# Designing a minibinder against a GxxExxY protein

A tyrosine on a β-strand, offering both an aromatic ring to pack against and a backbone open to hydrogen bonding, stood at the centre of this site. It belongs to a GxxExxY protein from Candidatus Berkelbacteria, possibly represented here by a single domain.

Target sequence: MHNINKLSFRLIGLIYLVYNRLQYGHKEKIYQQAFEQLLLKEKNCYYKELYCPIKFEEKVVGRYYLDFLIDKKIVVELKVADDIYPKHIKQVLNYLKARSIKLGLIFAVSKDSVKIKRLINT

Starting binder, 65 residues: MTLEELLEKMKTADSEERMKLVKEYFIESEIDDIEIVNKALFYAQIGDKEKLKEVVEKYLESKKQ

Predicted structure:
Amino acid sequence: MHNINKLSFRLIGLIYLVYNRLQYGHKEKIYQQAFEQLLLKEKNCYYKELYCPIKFEEKVVGRYYLDFLIDKKIVVELKVADDIYPKHIKQVLNYLKARSIKLGLIFAVSKDSVKIKRLINT
Amino acid sequence: MTLEELLEKMKTADSEERMKLVKEYFIESEIDDIEIVNKALFYAQIGDKEKLKEVVEKYLESKKQ
């Protein structure tokens, strides 16, 4: 279905809009909140703070929360960072596989640009 | 904190604080079921404390066997 690719391009457009209007220099939460406001304006259905426990020998030894699941189709993780690191990629991929979600987008907001990584659960 | 205390605090909390309270509650209660935590976080997101209460109570009852 072509709708997931169209949604992906729109979300990329939304993060560029956030970046262009706010510029660099804010805490990560500020970019997340601005992005959320655009999701509300666009009337996307979304879940935020996606629970991801880390288990070792059946005990939870850590917890992280991914930023958004949008229209039940695309996971979005937004970071303030100079690059997208393997740990970010692994966290999103693990969630995609565990929840049978096809596509993830990682946005890394930096001083000079927004870096974008598309992750496909095959 | 108890479920009753969580629900009371949610009455005056905004979405971000409600989700923070839910995270604290599940950590303290050692409830780590992915489906239950994600459902509760969504109900906290939208402010539906009645459905949050229902999800948690049903989960706790199912664990008593």

All structures and binding outcomes were computed, and none was measured.

That tyrosine was target Y51. The binder's helix 3 lay against it and reached the target's Y47, K48 and R99, while helix 2 met the target's E49, R63 and Y65. Each round made replacements in the binder and compared the result with the running best.

## Round 1: E16W

On this prediction, E16W would make binding stronger. In helix 2, the glutamate had formed a salt bridge with target K29. The tryptophan packed against the target's K29, Q33, E36, K48, E49 and F68 and hydrogen-bonded to E36, so broader burial probably outweighed the lost charge pair. This became the running best.

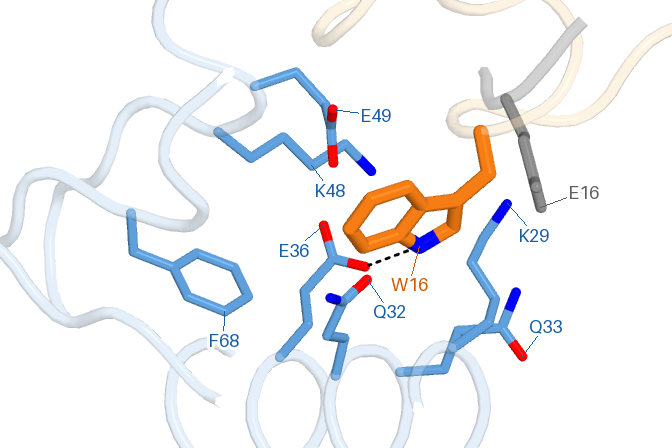
E16W near target K29, E36, K48 and F68, with the old side chain gray, the new one orange and target residues blue. The close-ups each come from a single predicted structure, whose polar contacts are dashed; the description keeps to bonds found in a majority of the models.

## Round 2: I27K

For this binder, I27K was predicted to hinder binding severely. The helix 2 isoleucine had packed against target R63, and the variant could not be placed with confidence, leaving no contacts to explain the loss. It was dropped.

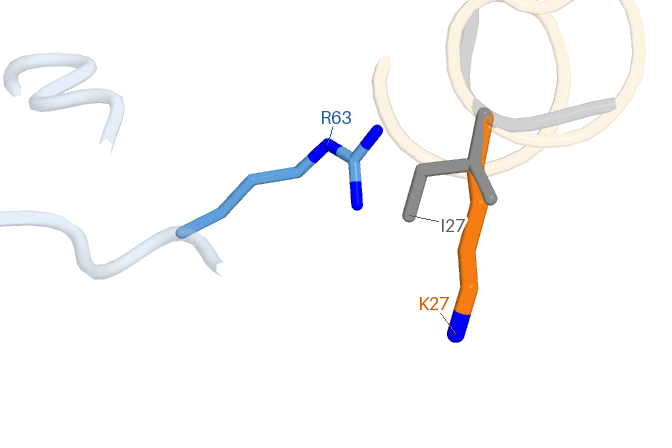
I27K beside target R63, with the variant laid onto the earlier pose.

## Round 3: W16E+I27K+F42Q

Here W16E+I27K+F42Q raised predicted binding. The restored E16 only grazed target K29, but K27 still packed on target R63 and Q42, in helix 3, on target Y47. The backbones of binder F26 and I31 gained hydrogen bonds to R63, and binder I34 traded target Y51 for A98. Hydrogen bonds from binder S15 and D32 disappeared.

No single replacement could take the credit, and the contrast with round 2 suggested that lysine's effect depended on its surroundings. All three were carried forward.

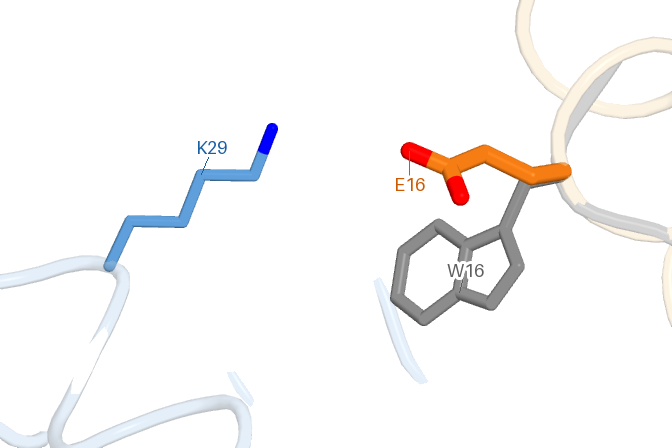
W16E near target K29, with the old binder laid onto the new pose.

## Round 4: M19F+D32I+Q42M

On this prediction, M19F+D32I+Q42M would make binding much weaker. F19 in helix 2 and M42 kept their predecessors' partners. In the loop before helix 3, I32 still packed on target V60 but could not reproduce the aspartate's salt bridge with target R63, a plausible source of the loss. The set was discarded.

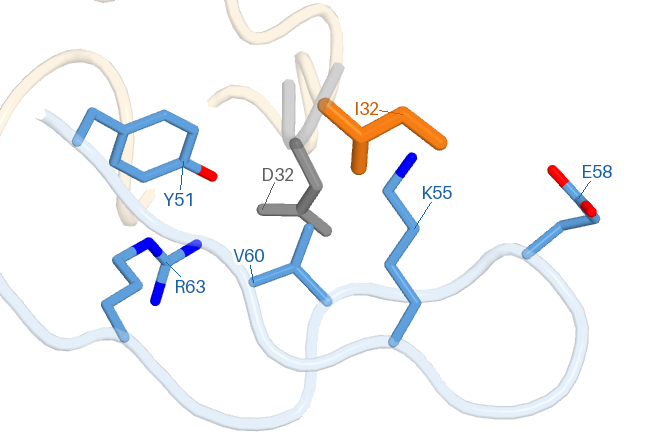
D32I among target Y51, V60 and R63.

## Round 5: E30D+D32I+I34V

For this binder, E30D+D32I+I34V greatly hindered modelled binding. Loop residue 30 lost its faint contact with target R63, and the smaller V34 in helix 3 touched target Y51 and P53 but no longer A98. The salt bridge from position 32 to R63 vanished again, along with the backbone hydrogen bonds from binder F26 and I31. Loosening the hold on this arginine was the likely cost, and nothing was kept.

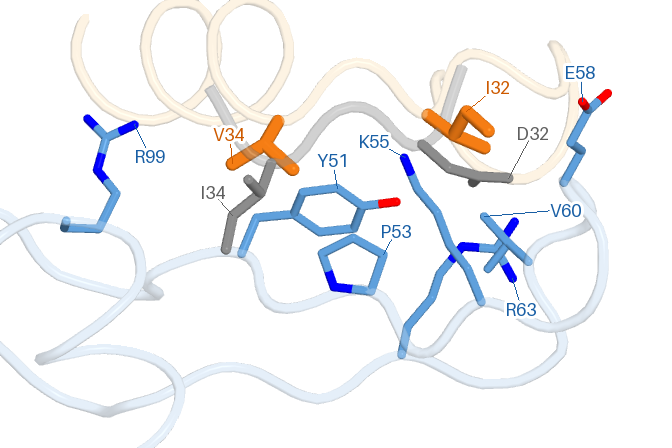
D32I and I34V near target Y51, P53, V60 and R63.

## Round 6: M19N+I34M

Here M19N+I34M lowered predicted binding. M19 had packed on target K48 and E49, whereas the short, polar asparagine scarcely reached E49. M34 added contacts with target C52 and Y95, apparently too little to compensate. Binder Q45 also lost its hydrogen bond to the target Y46 backbone. The running best stood.

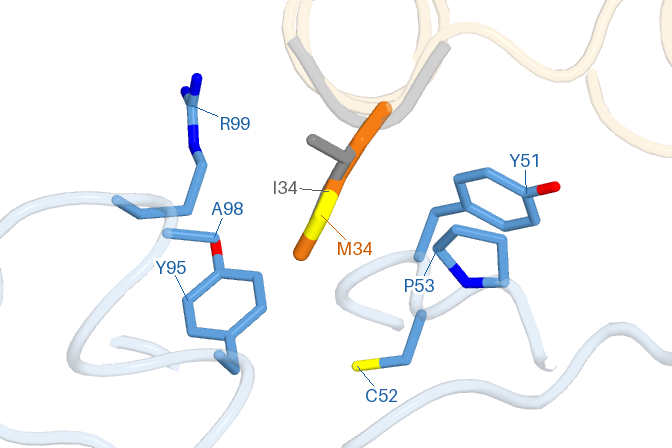
I34M among target C52, P53, Y95 and A98.

## Round 7: E35R+V37I

On this prediction, E35R+V37I would make binding far weaker. In helix 3, E35 had formed a salt bridge with target R99, and V37 had packed on target Y51. No reliable pose emerged. Setting arginine against arginine may have turned attraction into repulsion, though this round could not separate the replacements. Both were dropped.

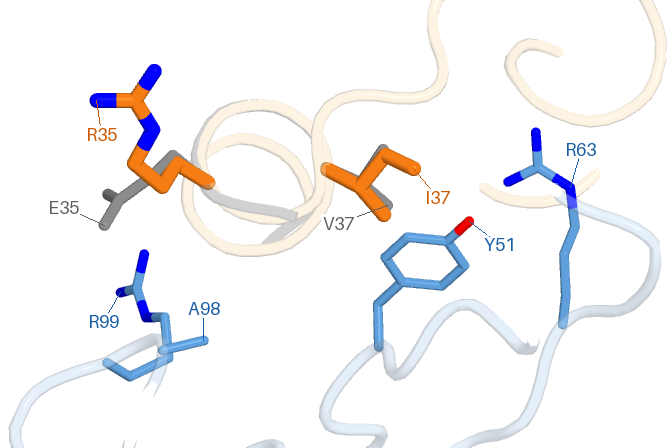
E35R and V37I near target Y51 and R99, with the variant laid onto the earlier pose.

## Round 8: K27Y

For this binder, K27Y was expected to hinder binding. The tyrosine made only glancing contact with target R63, and binder F26 lost its backbone hydrogen bond to that arginine. The rigid ring perhaps fitted less well than the slimmer isoleucine or lysine, both of which had packed there. K27 stayed.

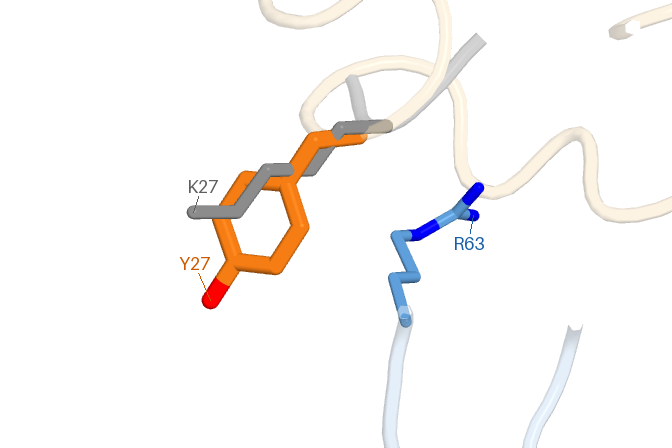
K27Y beside target R63.

## Round 9: Q45M

Here Q45M sharply lowered predicted binding and left the pose uncertain. In helix 3, Q45 had packed on target Y47 and hydrogen-bonded to the backbones of target Y46 and K48. Methionine is similar in length but lacks the amide, which suggested that pairing with the strand mattered more than filling the space. Q45 was retained.

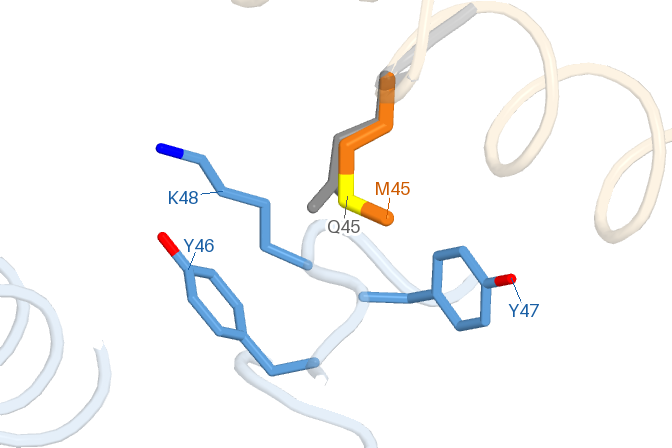
Q45M beside target Y46, Y47 and K48, with the variant laid onto the earlier pose.

## Round 10: S15K+M19I

On this prediction, S15K+M19I would make binding stronger. In helix 2, S15 had lacked a steady partner, and K15 only brushed target Y46 and K48. I19 preserved the packing on target K48 and E49. Binder E16 gained a salt bridge with K48, despite approaching the like-charged target E36, and binder N38 gained target Y95. Binder Q45 kept its backbone partner at K48 but lost the one at Y46.

The gain may have come from this small resettling of the interface. The pair entered the running best.

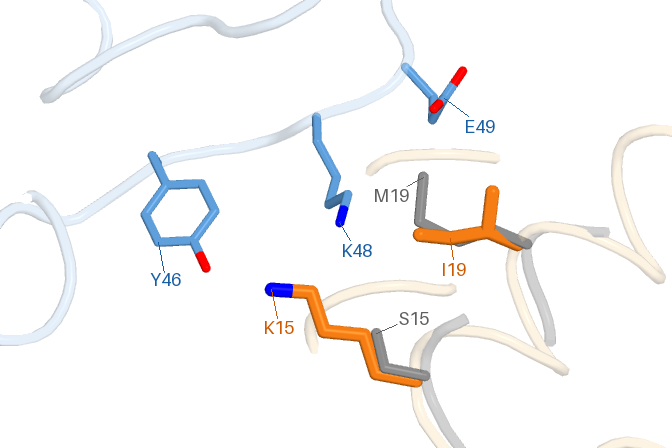
S15K and M19I near target Y46, K48 and E49.

## Round 11: K23V+Q45V

For this binder, K23V+Q45V badly hindered computed binding. K23 in helix 2 had packed on target Y65 and formed a salt bridge with target E49. Valine could supply neither that charge nor the hydrogen bond of Q45, and the binder moved to a different pose, with V23 near target F9, R10 and G13 and V45 on target Y16. Losing both polar anchors probably released it. The pair was rejected.

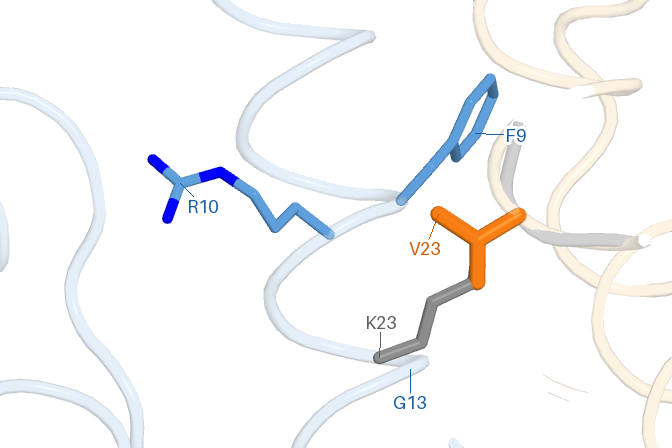
K23V near target F9, R10 and G13, with the old binder laid onto the new pose.

## Round 12: K39R+Q45G

Here K39R+Q45G lowered predicted binding steeply. K39 in helix 3 had only skimmed target R99, and the arginine found no steady partner. Glycine gave up all of Q45's contacts with target Y47 and K48, the likelier cause given round 9. Neither replacement was kept.

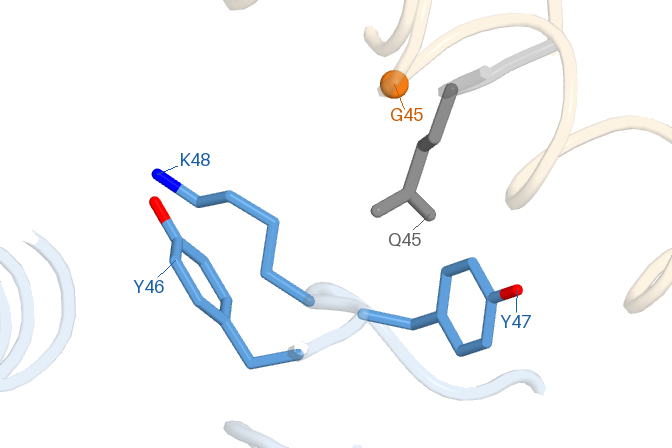
Q45G beside target Y46, Y47 and K48.

## Round 13: F26L+Q42F+Q45R

On this prediction, F26L+Q42F+Q45R would make binding much weaker, and no dependable pose was found. F26 in helix 2 had bonded to target R63 through its backbone, which leucine could in principle also do, and F42 had packed on target Y47 in earlier designs. Suspicion therefore fell mainly on putting a long, positive arginine in place of Q45, beside target K48. The set was dropped.

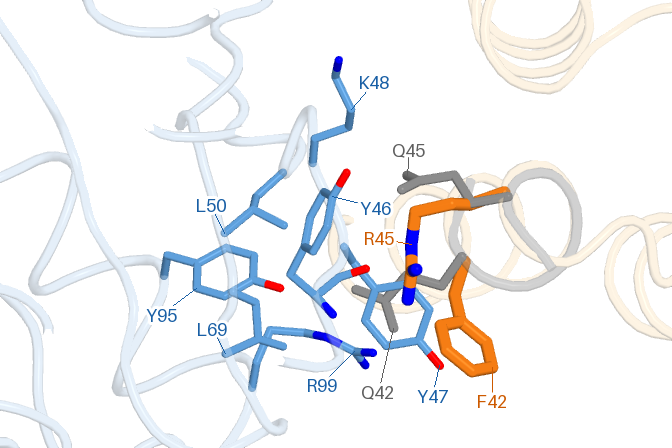
Q42F and Q45R near target Y47, K48 and R99, with the variant laid onto the earlier pose.

## Round 14: K15Y+E16V

For this binder, K15Y+E16V hindered predicted binding. Y15 packed on target K48, but binder I19 lost its contact there. V16 escaped the like charge of target E36 while giving up the salt bridge with K48. Valine plausibly offered neither glutamate's charge nor tryptophan's reach. The running best was unchanged.

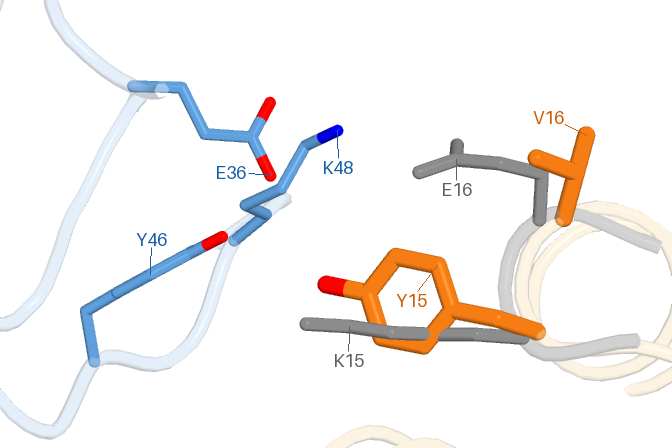
K15Y and E16V near target E36, Y46 and K48.

## Round 15: F26P+Q42A+Q45D

Here F26P+Q42A+Q45D greatly lowered modelled binding, with no trustworthy pose. Proline could have distorted helix 2 where its backbone met target R63, alanine offered little to target Y47, and aspartate is shorter than glutamine and has no amide to donate a hydrogen bond to the strand. Any of these might have sufficed, and none was kept.

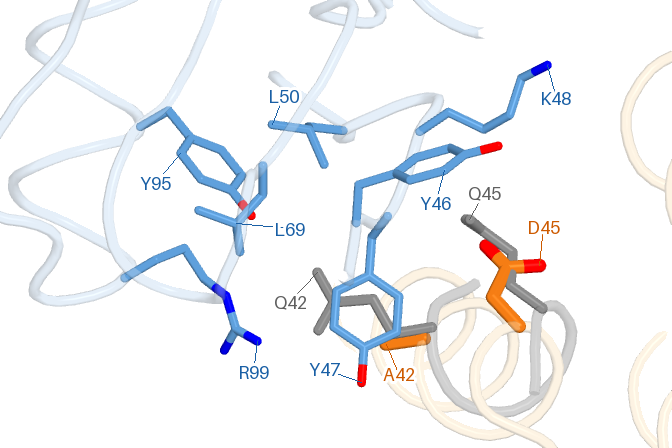
Q42A and Q45D near target Y46, Y47 and K48, with the variant laid onto the earlier pose.

## Round 16: I31D+D33E+Q42E

On this prediction, I31D+D33E+Q42E would make binding far weaker. E42 kept its packing on target Y47 and gained a salt bridge with target R99, but the loop rearranged. Position 31 lost its backbone bond to target R63, which instead bonded to binder K27 and S29. Position 33 lost its light touch on target Y51, and binder D32 left target V60. The disturbed loop probably cost more than the new charge pair returned, and the set was discarded.

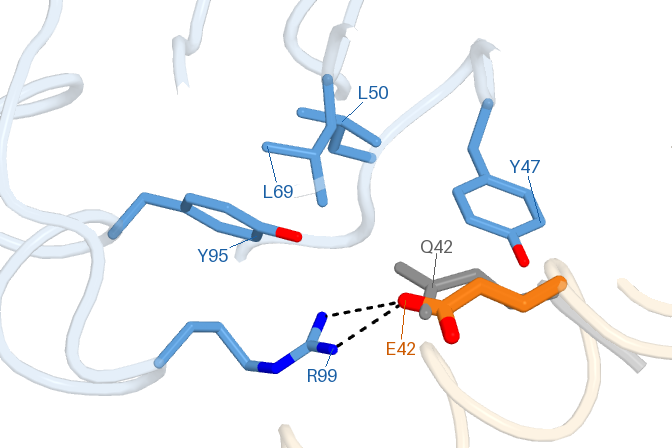
Q42E among target Y47, Y95 and R99.

## Round 17: V37I

For this binder, V37I was predicted to be roughly binding-neutral. Isoleucine packed on target Y51 as valine had. Binder I34 gained contact with that ring, while binder F26 lost its bond to target R63. This tolerance pointed to E35R as the main problem in round 7. V37 stayed.

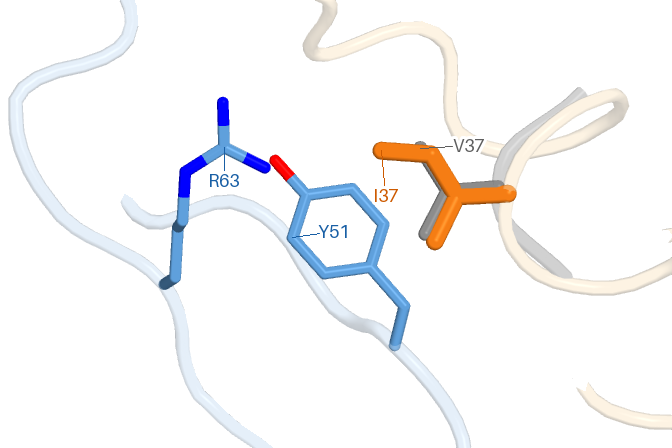
V37I near target Y51 and R63.

## Round 18: N38E

Here N38E lowered predicted binding drastically, and the binder could not be confidently positioned. In helix 3, N38 had hydrogen-bonded to the target Y51 backbone while packing on target Y51, Y95 and R99. Glutamate is longer, charged and normally unable to donate a hydrogen bond, so it probably fitted this spot poorly even with an arginine nearby. N38 was retained.

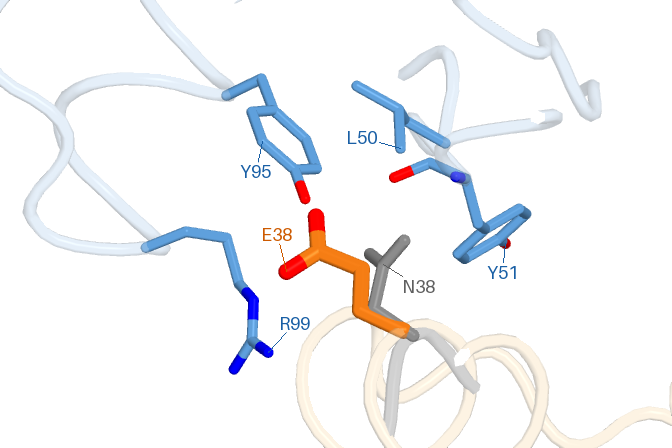
N38E among target Y51, Y95 and R99, with the variant laid onto the earlier pose.

## The final design

The best design came from round 10 and differed from the start by S15K+M19I+I27K+F42Q. It was predicted to bind far better than the starting binder, with a confidently modelled interface.

Final sequence: MTLEELLEKMKTADKEERIKLVKEYFKESEIDDIEIVNKALQYAQIGDKEKLKEVVEKYLESKKQ

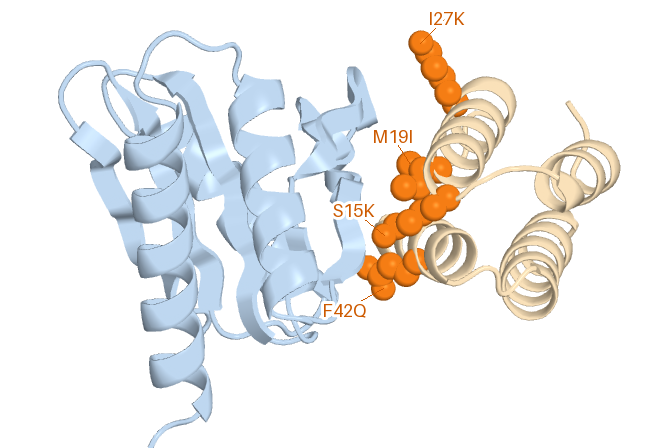
The final complex, with the target pale blue, the binder pale orange and the side chains that differ from the start shown as orange spheres.

## What this target wants

The predictions favored side-chain amides aimed at the target's strand backbone, with binder Q45 meeting target K48 and binder N38 meeting target Y51. Single replacements at either position were very costly.

They also favored complementary charges, with binder K23 against target E49, D32 against target R63 and E35 against target R99, although these were only changed in combination. The binder backbone at F26 and I31 added to the hold on R63. Position 16 suited either a glutamate near target K48 or a broadly packing tryptophan.

For packing, the favored binder residues were isoleucine or methionine at 19 over target K48 and E49, isoleucine at 34 against target P53 and A98, and valine or isoleucine at 37 on target Y51. Binder L41, never varied, rested on target Y65. K27 and Q42 were favored together with E16, but lysine at 27 fared badly alongside W16 and F42.

The predictions argued against removing the amides at 38 and 45, reversing the charge facing target R99, placing tyrosine at 27, and disturbing the loop beside target R63.